User: How does a small helical protein grip a surface that mixes aromatic rings, acidic side chains and exposed backbone? The target is the antirestriction protein ArdA from Flavobacteriales, and the binder is a 71-residue minibinder.

Target sequence: MANLLNCLDTVSIYVGTYRKYNEGSLFGKWLNLSDYSDYNELMEAMKDLHKDEEDPEFMFQDYECSPFFVNLKLISESYLSRDIYEIADQINTSGLEVEVVEAYLDCIGYYSKDLDELLERISDSYYGEYDSDEDFAQHILEEDGTIPENLPSVLYIDWEMTAKHIMYDYSASNGYYFRN

Starting binder: SDEEIRAEIQEVTAEKKELLEEVEELQEEIEAAEERGDGEGAARLEERLEEAAEEWRRAFRRKDRLEAELQ

Computed backbone of the complex, before any changes:
Amino acid sequence: MANLLNCLDTVSIYVGTYRKYNEGSLFGKWLNLSDYSDYNELMEAMKDLHKDEEDPEFMFQDYECSPFFVNLKLISESYLSRDIYEIADQINTSGLEVEVVEAYLDCIGYYSKDLDELLERISDSYYGEYDSDEDFAQHILEEDGTIPENLPSVLYIDWEMTAKHIMYDYSASNGYYFRN
Amino acid sequence: SDEEIRAEIQEVTAEKKELLEEVEELQEEIEAAEERGDGEGAARLEERLEEAAEEWRRAFRRKDRLEAELQ
């Protein structure tokens, strides 16, 4: 059976409140977002944790997540996007692994604040995972037919220099390759 | 230098995470001690909880100052 990963599997928050923080208390708990089916279920868990407060102001005193969530302003000390589960579902439905999305943001950056446009751009520009620039360059040039099938053995390709030239049009992070 | 500041931020961030994990564990241990009637044990754990919370608050403010220096 395939191992299904959700981009929320790596997302957790330590949920306290500003009132308790100001009183000198760090009462709270680590919550893993993948343990809940939607934002409302998470919110009810946070409210139940702090049920001694009638209208808690939550303080996310720490959080673990892909940089993607912080860079898109989905998680901060005082904020958690109501759309975070829908956004996670869009990423999961895109067929892109979170590591691919992270790599794109690391080496190219934000194409658009519109998530659908960003994911479409990532999908359209993604070329796969390679061990090196040389391996990537060889794959690209073989696929497009630049490298003849019957290359004479007296001819040697300088793959180091060839890759440097190919990479003018591409970017990579953590072994994931994208067209600029 | 900015690289030294970034390294310090990473250290403080890891320290803060470890402290919150300790705080969560201490809260559970205090509840267990109270349920079994171990008042002395609960009191010792509460002292460590207060210390951990104070350490976290210092680290939180230190991280804030370090991030401001990168500006």
């Amino acid at each position: 059976m395939a191992n299904l990963l959700n981009c929320l599997d790596t997302v957790s928050i330590y949920v306290g409140t500003y009132r308790k923080y100001n009183e000198g208390s760090l009462f709270g708990k680590w919550l893993n977002l993948s343990d809940y089916s939607d934002y409302n279920e998470l919110m009810e868990a946070m409210k139940d944790l702090h049920k001694d407060e009638e209208d808690p102001e939550f303080m996310f005193q720490d959080y673990e997540c892909s940089p993607f969530f912080v860079n898109l302003k989905l998680i901060s000390e005082s904020y958690l996007s109501r759309d975070i589960y829908e956004i996670a579902d869009q990423i999961n439905t895109s067929g892109l692994e979170v590591e691919v999305v992270e790599a794109y943001l690391d080496c190219i950056g934000y194409y658009s604040k519109d998530l659908d446009e960003l994911l479409e751009r990532i999908s359209d520009s993604y070329y796969g995972e390679y061990d090196s620039d040389e391996d990537f360059a060889q794959h690209i040039l073989e696929e497009d037919g630049t490298i003849p099938e019957n290359l004479p053995s007296v001819l040697y390709i300088d793959w180091e220099m060839t890759a440097k030239h190919i990479m003018y049009d591409y970017s990579a992070s953590n072994g994931y390759y994208f067209r600029n | 230098s900015d690289e030294e500041i970034r390294a310090e931020i990473q250290e403080v961030t890891a320290e803060k995470k470890e402290l919150l994990e300790e705080v969560e564990e201490l809260q559970e241990e205090i509840e267990a001690a109270e349920e079994r009637g171990d008042g002395e044990g609960a009191a010792r754990l509460e002292e460590r909880l207060e210390e951990a919370a104070e350490e976290w608050r210092r680290a939180f403010r230190r991280k804030d100052r370090l991030e401001a220096e990168l500006q």

Reply: Rings call for close nonpolar packing, acids for positive charge, and exposed backbone for hydrogen-bond partners, all within reach of the binder's two helices. Every structure and every gain, loss or tie here is a computational estimate, not a measurement. Each design is compared with the baseline, the best one so far.

User: Binder Ala53, on the second helix, rests against target Leu26. What does A53L do to the predicted strength of the complex?

Reply: It weakens it greatly. No reliable bound arrangement emerges, so there are no new contacts to read. Leucine may be too bulky to fit against this target loop.

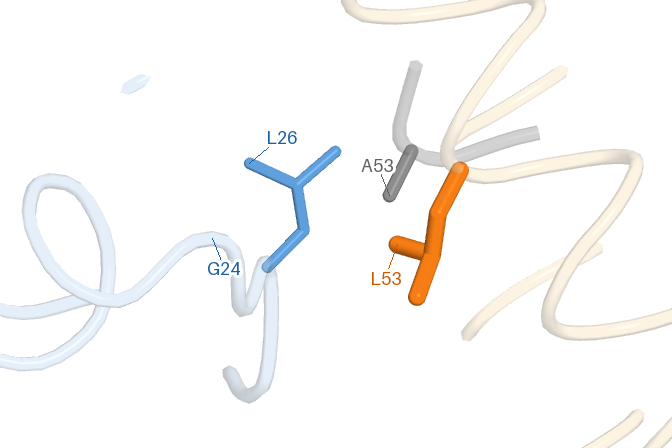
A53L near target Gly24 and Leu26, with the old side chain gray, the new one orange and target residues blue. In every panel, a dashed line is a polar contact in that particular model; the text follows the consensus of the predictions, so the two can differ.

User: Binder Arg57 lies against target Tyr21 and hydrogen-bonds to its backbone. Claim: R57N and the baseline are predicted to bind about equally. True or false?

Reply: False; the variant is predicted to bind far worse, and its placement is uncertain. Asparagine is probably too short to cover the tyrosine ring.

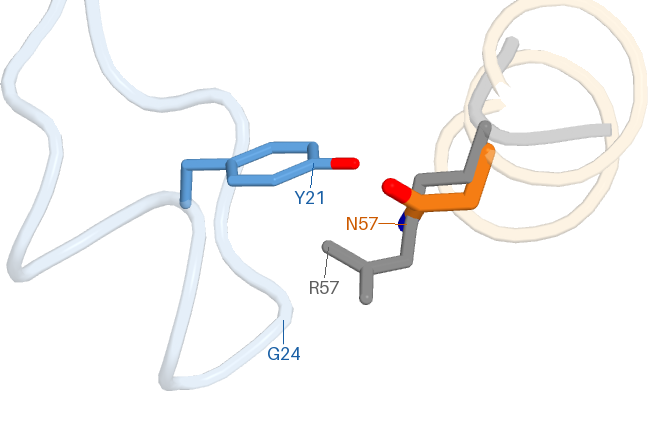
R57N near target Tyr21 and Gly24.

User: On the first helix, binder Glu24 packs against target Lys29 and Trp30 and hydrogen-bonds to the Trp30 backbone. Would E24M change predicted binding?

Reply: Yes, it becomes much weaker, with no trustworthy pose. Methionine offers length but little hydrogen bonding, which likely leaves that backbone without a partner.

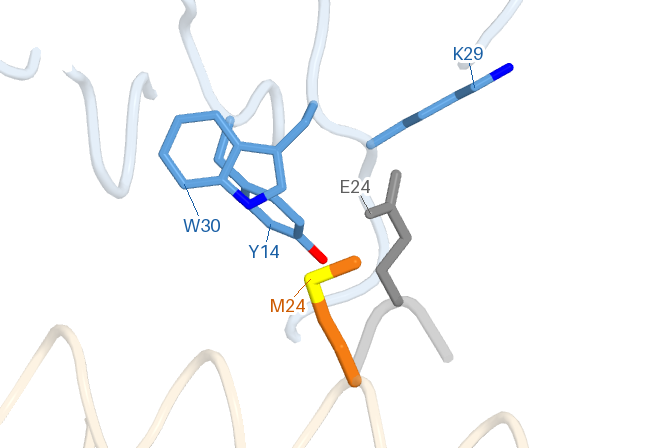
E24M near target Tyr14, Lys29 and Trp30.

User: Binder Leu20 nestles against target Tyr14, Gln61 and Asp62. Is L20Y a predicted help, a hindrance or neither?

Reply: A major hindrance. The modelled binder finds no dependable position, perhaps because a rigid ring cannot fit the space that leucine fills against these strands.

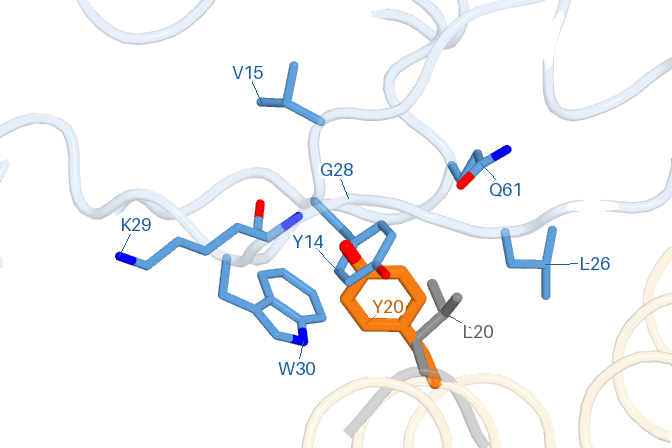
L20Y, overlaid on the earlier design's pose, with target Tyr14, Val15, Leu26, Gly28, Lys29, Trp30 and Gln61.

User: Binder Lys17, on the first helix, forms a salt bridge with target Glu64. True or false: K17R is predicted to bind less tightly than the baseline.

Reply: False; it is predicted to bind more tightly. Arg17 packs against target Asp62, forms salt bridges with Asp62 and Glu64, and hydrogen-bonds to the Tyr63 backbone. Its broad guanidinium group can serve several acceptors at once, which probably explains the gain. K17R joins the baseline.

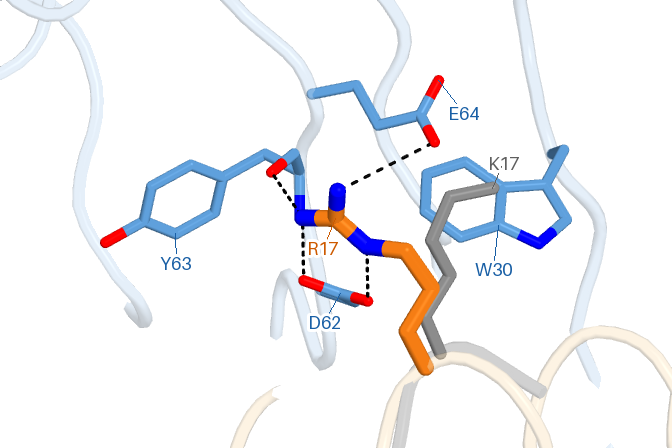
K17R near target Trp30, Asp62, Tyr63 and Glu64.

User: Back to binder Ala53, beside target Leu26. What does A53Y do to the modelled strength of the complex?

Reply: It weakens it. Tyrosine touches target Ser25 as well as Leu26, but extra contact need not mean better fit. As with leucine, crowding seems likely, though size alone doesn't explain why leucine fares worse.

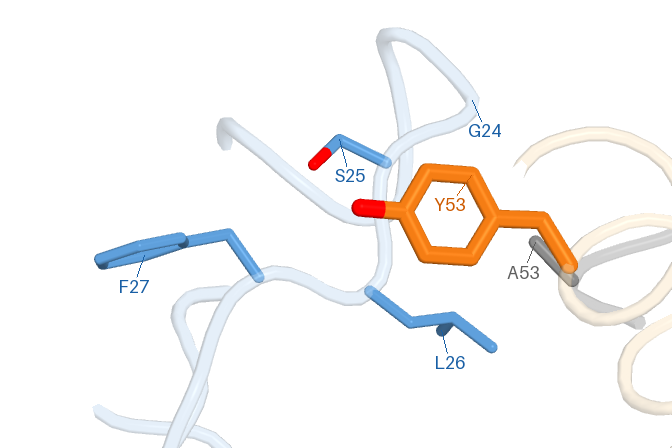
A53Y near target Gly24, Ser25, Leu26 and Phe27.

User: Binder Glu24 still meets target Lys29 and the Trp30 backbone. Claim: E24Q and the baseline have about equal predicted affinity. True or false?

Reply: True, about equal. Glutamine preserves both the packing and the backbone hydrogen bond. Taken with methionine, this suggests that the bond matters more than the negative charge. The baseline keeps Glu24.

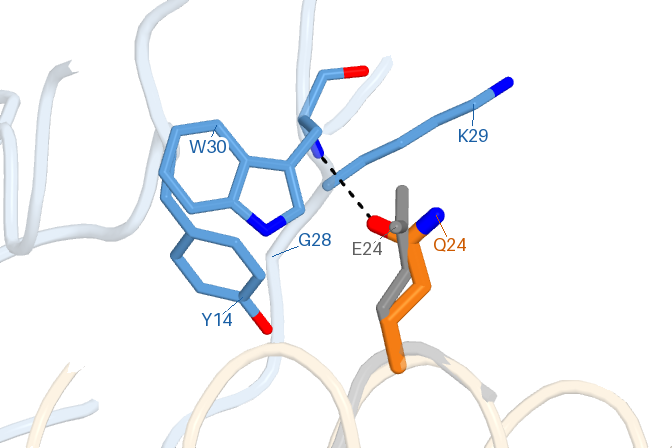
E24Q near target Tyr14, Gly28, Lys29 and Trp30.

User: Binder Glu35, late in the first helix, has no persistent contact with the target. Would E35G alter predicted binding?

Reply: No, essentially not. Glycine makes no contact either. It tends to destabilize helices, but no such cost shows in this comparison. Glu35 stays.

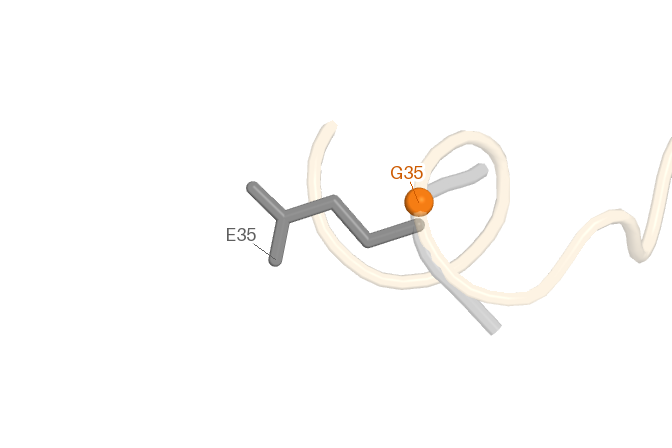
E35G, with no target residue close enough to draw.

User: Binder Arg58, on the second helix, also lacks a lasting target contact. What is the predicted verdict on R58E: help, hindrance or neither?

Reply: Neither, really. Glutamate stays clear of the target too, which is presumably why reversing the charge matters so little. Arg58 remains.

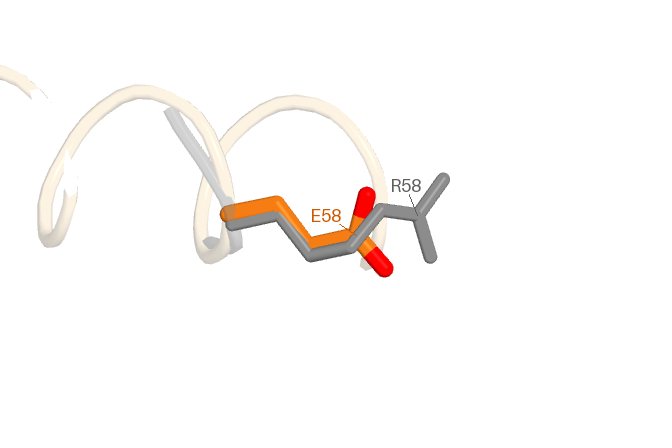
R58E, with no target residue near enough to show.

User: Binder Gln27, on the first helix, leans on target Phe27 and hydrogen-bonds to the Gly28 backbone. True or false: Q27N lowers predicted affinity.

Reply: True, it lowers it. Asparagine only grazes target Tyr14, Phe27 and Gly28, and the hydrogen bond disappears. The amide is the same, but with one less methylene it apparently falls short.

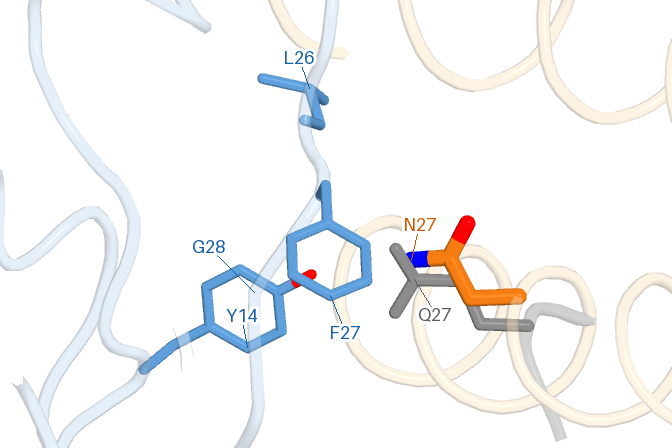
Q27N near target Tyr14, Leu26, Phe27 and Gly28.

User: In the current baseline, binder Arg57 lies along target Tyr21 and Gly24. What does R57F do to the computed strength of the complex?

Reply: Nothing notable. Phenylalanine keeps those contacts and adds target Leu26. Since it substitutes where asparagine cannot, the position seems to need a large packing surface more than a charge. The baseline retains Arg57.

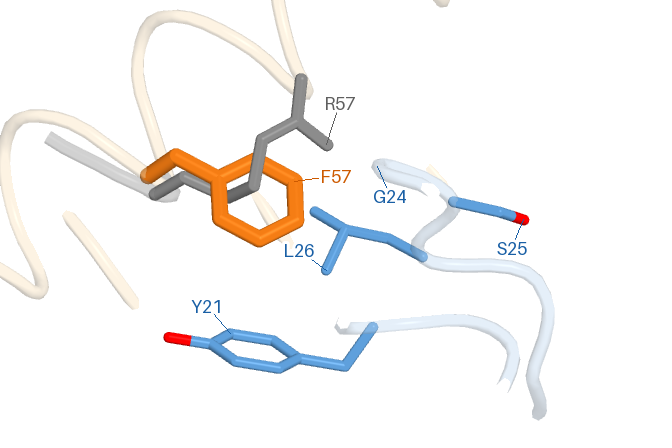
R57F near target Tyr21, Gly24, Ser25 and Leu26.

User: Binder Glu21, on the first helix, just brushes target Trp30. Claim: E21Y and the baseline are expected to bind about equally. True or false?

Reply: False; the variant is expected to bind better. The new tyrosine packs against target Trp30 and Glu64 and hydrogen-bonds to Glu64. It plausibly helps by covering the tryptophan and replacing an acid near an acidic patch with a hydrogen-bond donor. E21Y is carried forward alongside K17R.

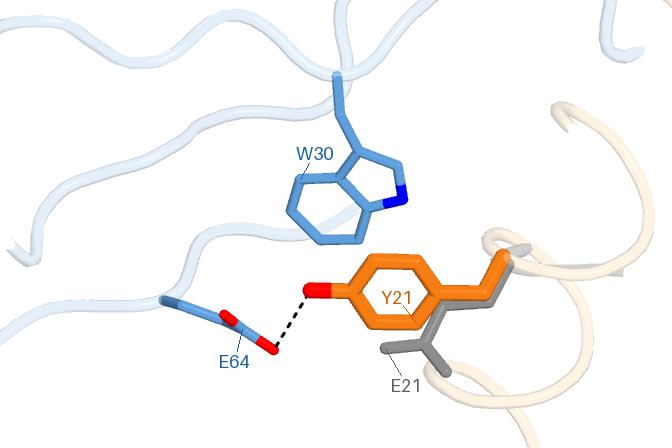
E21Y near target Trp30 and Glu64.

User: Binder Arg17 pairs with target Asp62 and Glu64 and bonds to the Tyr63 backbone. Would R17Y bind any differently in the predictions?

Reply: Yes, more weakly. Tyrosine packs against target Trp30, Asp62 and Glu64 but gives up the salt bridges and the backbone bond. Binder Lys16 picks up a salt bridge to Asp62, which seemingly cannot make up for arginine's network.

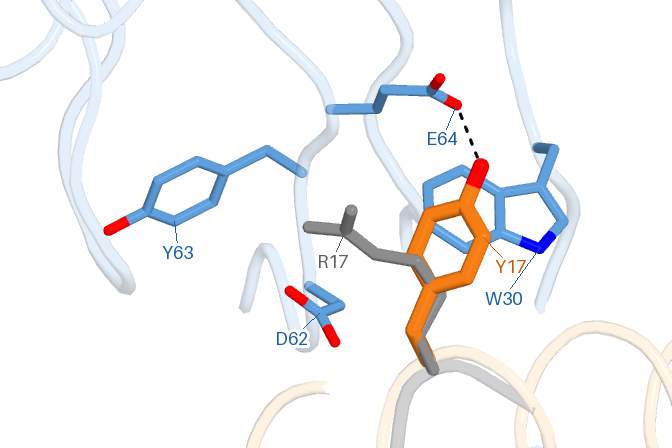
R17Y near target Trp30, Asp62, Tyr63 and Glu64.

User: Binder Phe60, on the second helix, contacts target Tyr21, Met59 and Glu77. Is F60K a help, a hindrance or neither for modelled binding?

Reply: Neither. Lysine still packs against target Tyr21 and Met59, and it forms a salt bridge with Glu77. The charge pair may offset the loss of the ring. Phe60 is kept.

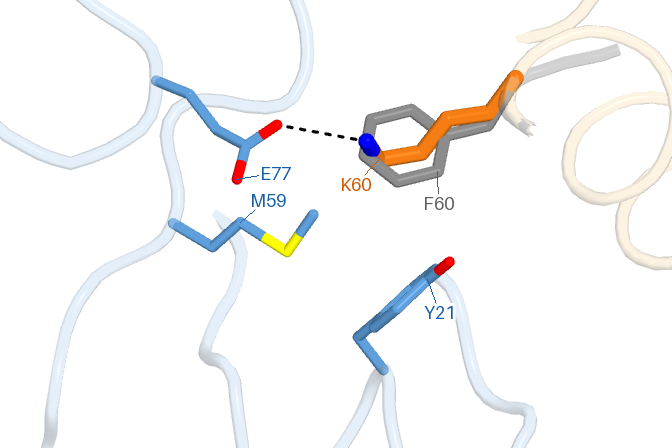
F60K near target Tyr21, Met59 and Glu77.

User: Binder Ala53 still sits against target Leu26. True or false: A53T is predicted to bind less tightly than the baseline.

Reply: False; predicted binding is roughly equal. Threonine maintains the Leu26 contact, although binder Arg57 loses touch with target Gly24. There appears to be room for a small side chain, but not for leucine or tyrosine. Ala53 stays.

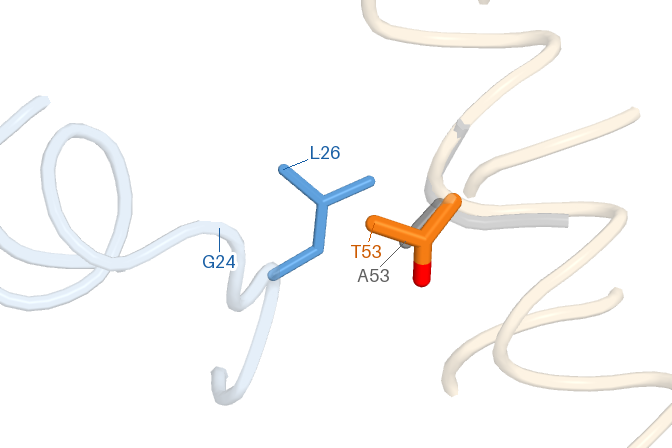
A53T near target Gly24 and Leu26.

User: Binder Thr13, on the first helix, makes no consistent target contact. What does T13S do to the predicted strength of the complex?

Reply: Nothing notable. Serine doesn't engage the target either, so the missing methyl group probably has no interface role. The baseline is unchanged.

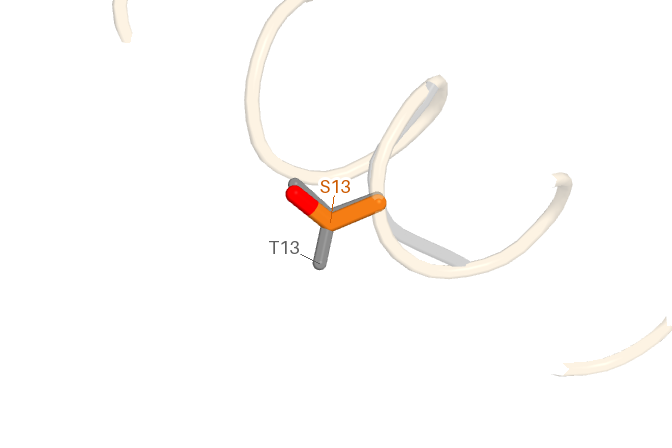
T13S, with no target residue close enough to draw.

User: Binder Arg62, on the second helix, has no regular partner on the target. Claim: R62Y and the baseline are computed to bind about equally. True or false?

Reply: True, about equally. The tyrosine finds no partner either, and a ring presumably adds little without a surface to cover. Arg62 remains.

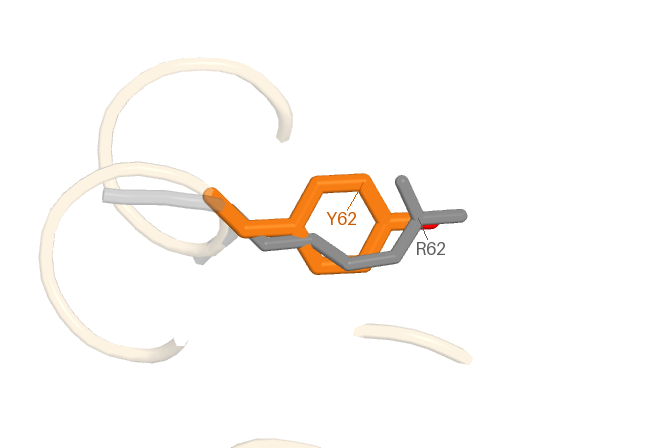
R62Y, with no target residue near enough to show.

User: Binder Leu20 now packs among target Tyr14, Trp30, Gln61 and Asp62. Would L20F make a difference to predicted binding?

Reply: Yes, it becomes far weaker. Phenylalanine keeps those neighbors and reaches target Leu26, but the binder shifts. Binder Trp56 loses target Gln61, and binder Arg57 loses its packing and backbone bond with target Tyr21. Given the similar result with tyrosine, the ring itself likely pries the interface out of position.

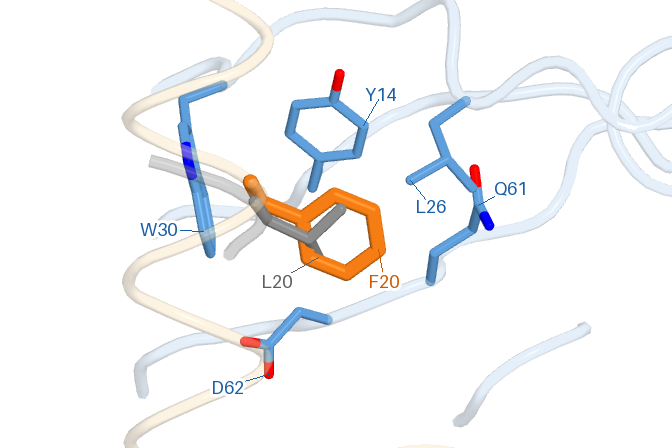
L20F near target Tyr14, Leu26, Trp30, Gln61 and Asp62.

User: Which design comes out best overall?

Reply: The one carrying K17R and E21Y. It is predicted to bind far better than the starting binder, and its interface is modelled with confidence.

Final binder: SDEEIRAEIQEVTAEKRELLYEVEELQEEIEAAEERGDGEGAARLEERLEEAAEEWRRAFRRKDRLEAELQ

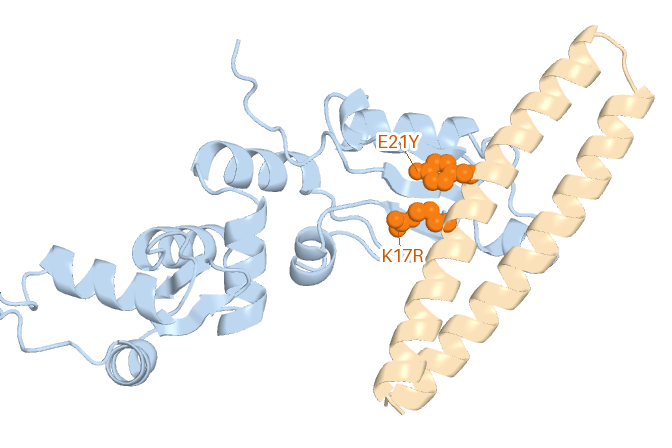
The whole final complex, with the target pale blue, the binder pale orange and the side chains changed from the start as orange spheres.

User: So what does this target want from a binder?

Reply: On the binder's first helix, the predictions favor arginine at 17, facing target Asp62 and Glu64, and tyrosine at 21, against target Trp30 and Glu64. They favor leucine at 20, and side chains long and polar enough to bond to the target's backbone: glutamate or glutamine at 24, and glutamine at 27.

On the second helix, they favor something small at 53, beside target Leu26, and broad coverage of target Tyr21, from arginine or phenylalanine at 57 and phenylalanine or lysine at 60. Binder Val23 and Trp56 also pack against target Leu26, but neither is varied, so their preferences are unknown.

The predictions argue against rings at binder position 20, bulk at 53, tyrosine at 17, methionine at 24, and shortening 27 or 57 to asparagine. The mutations at 13, 35, 58 and 62, which lie outside the modelled interface, make little difference.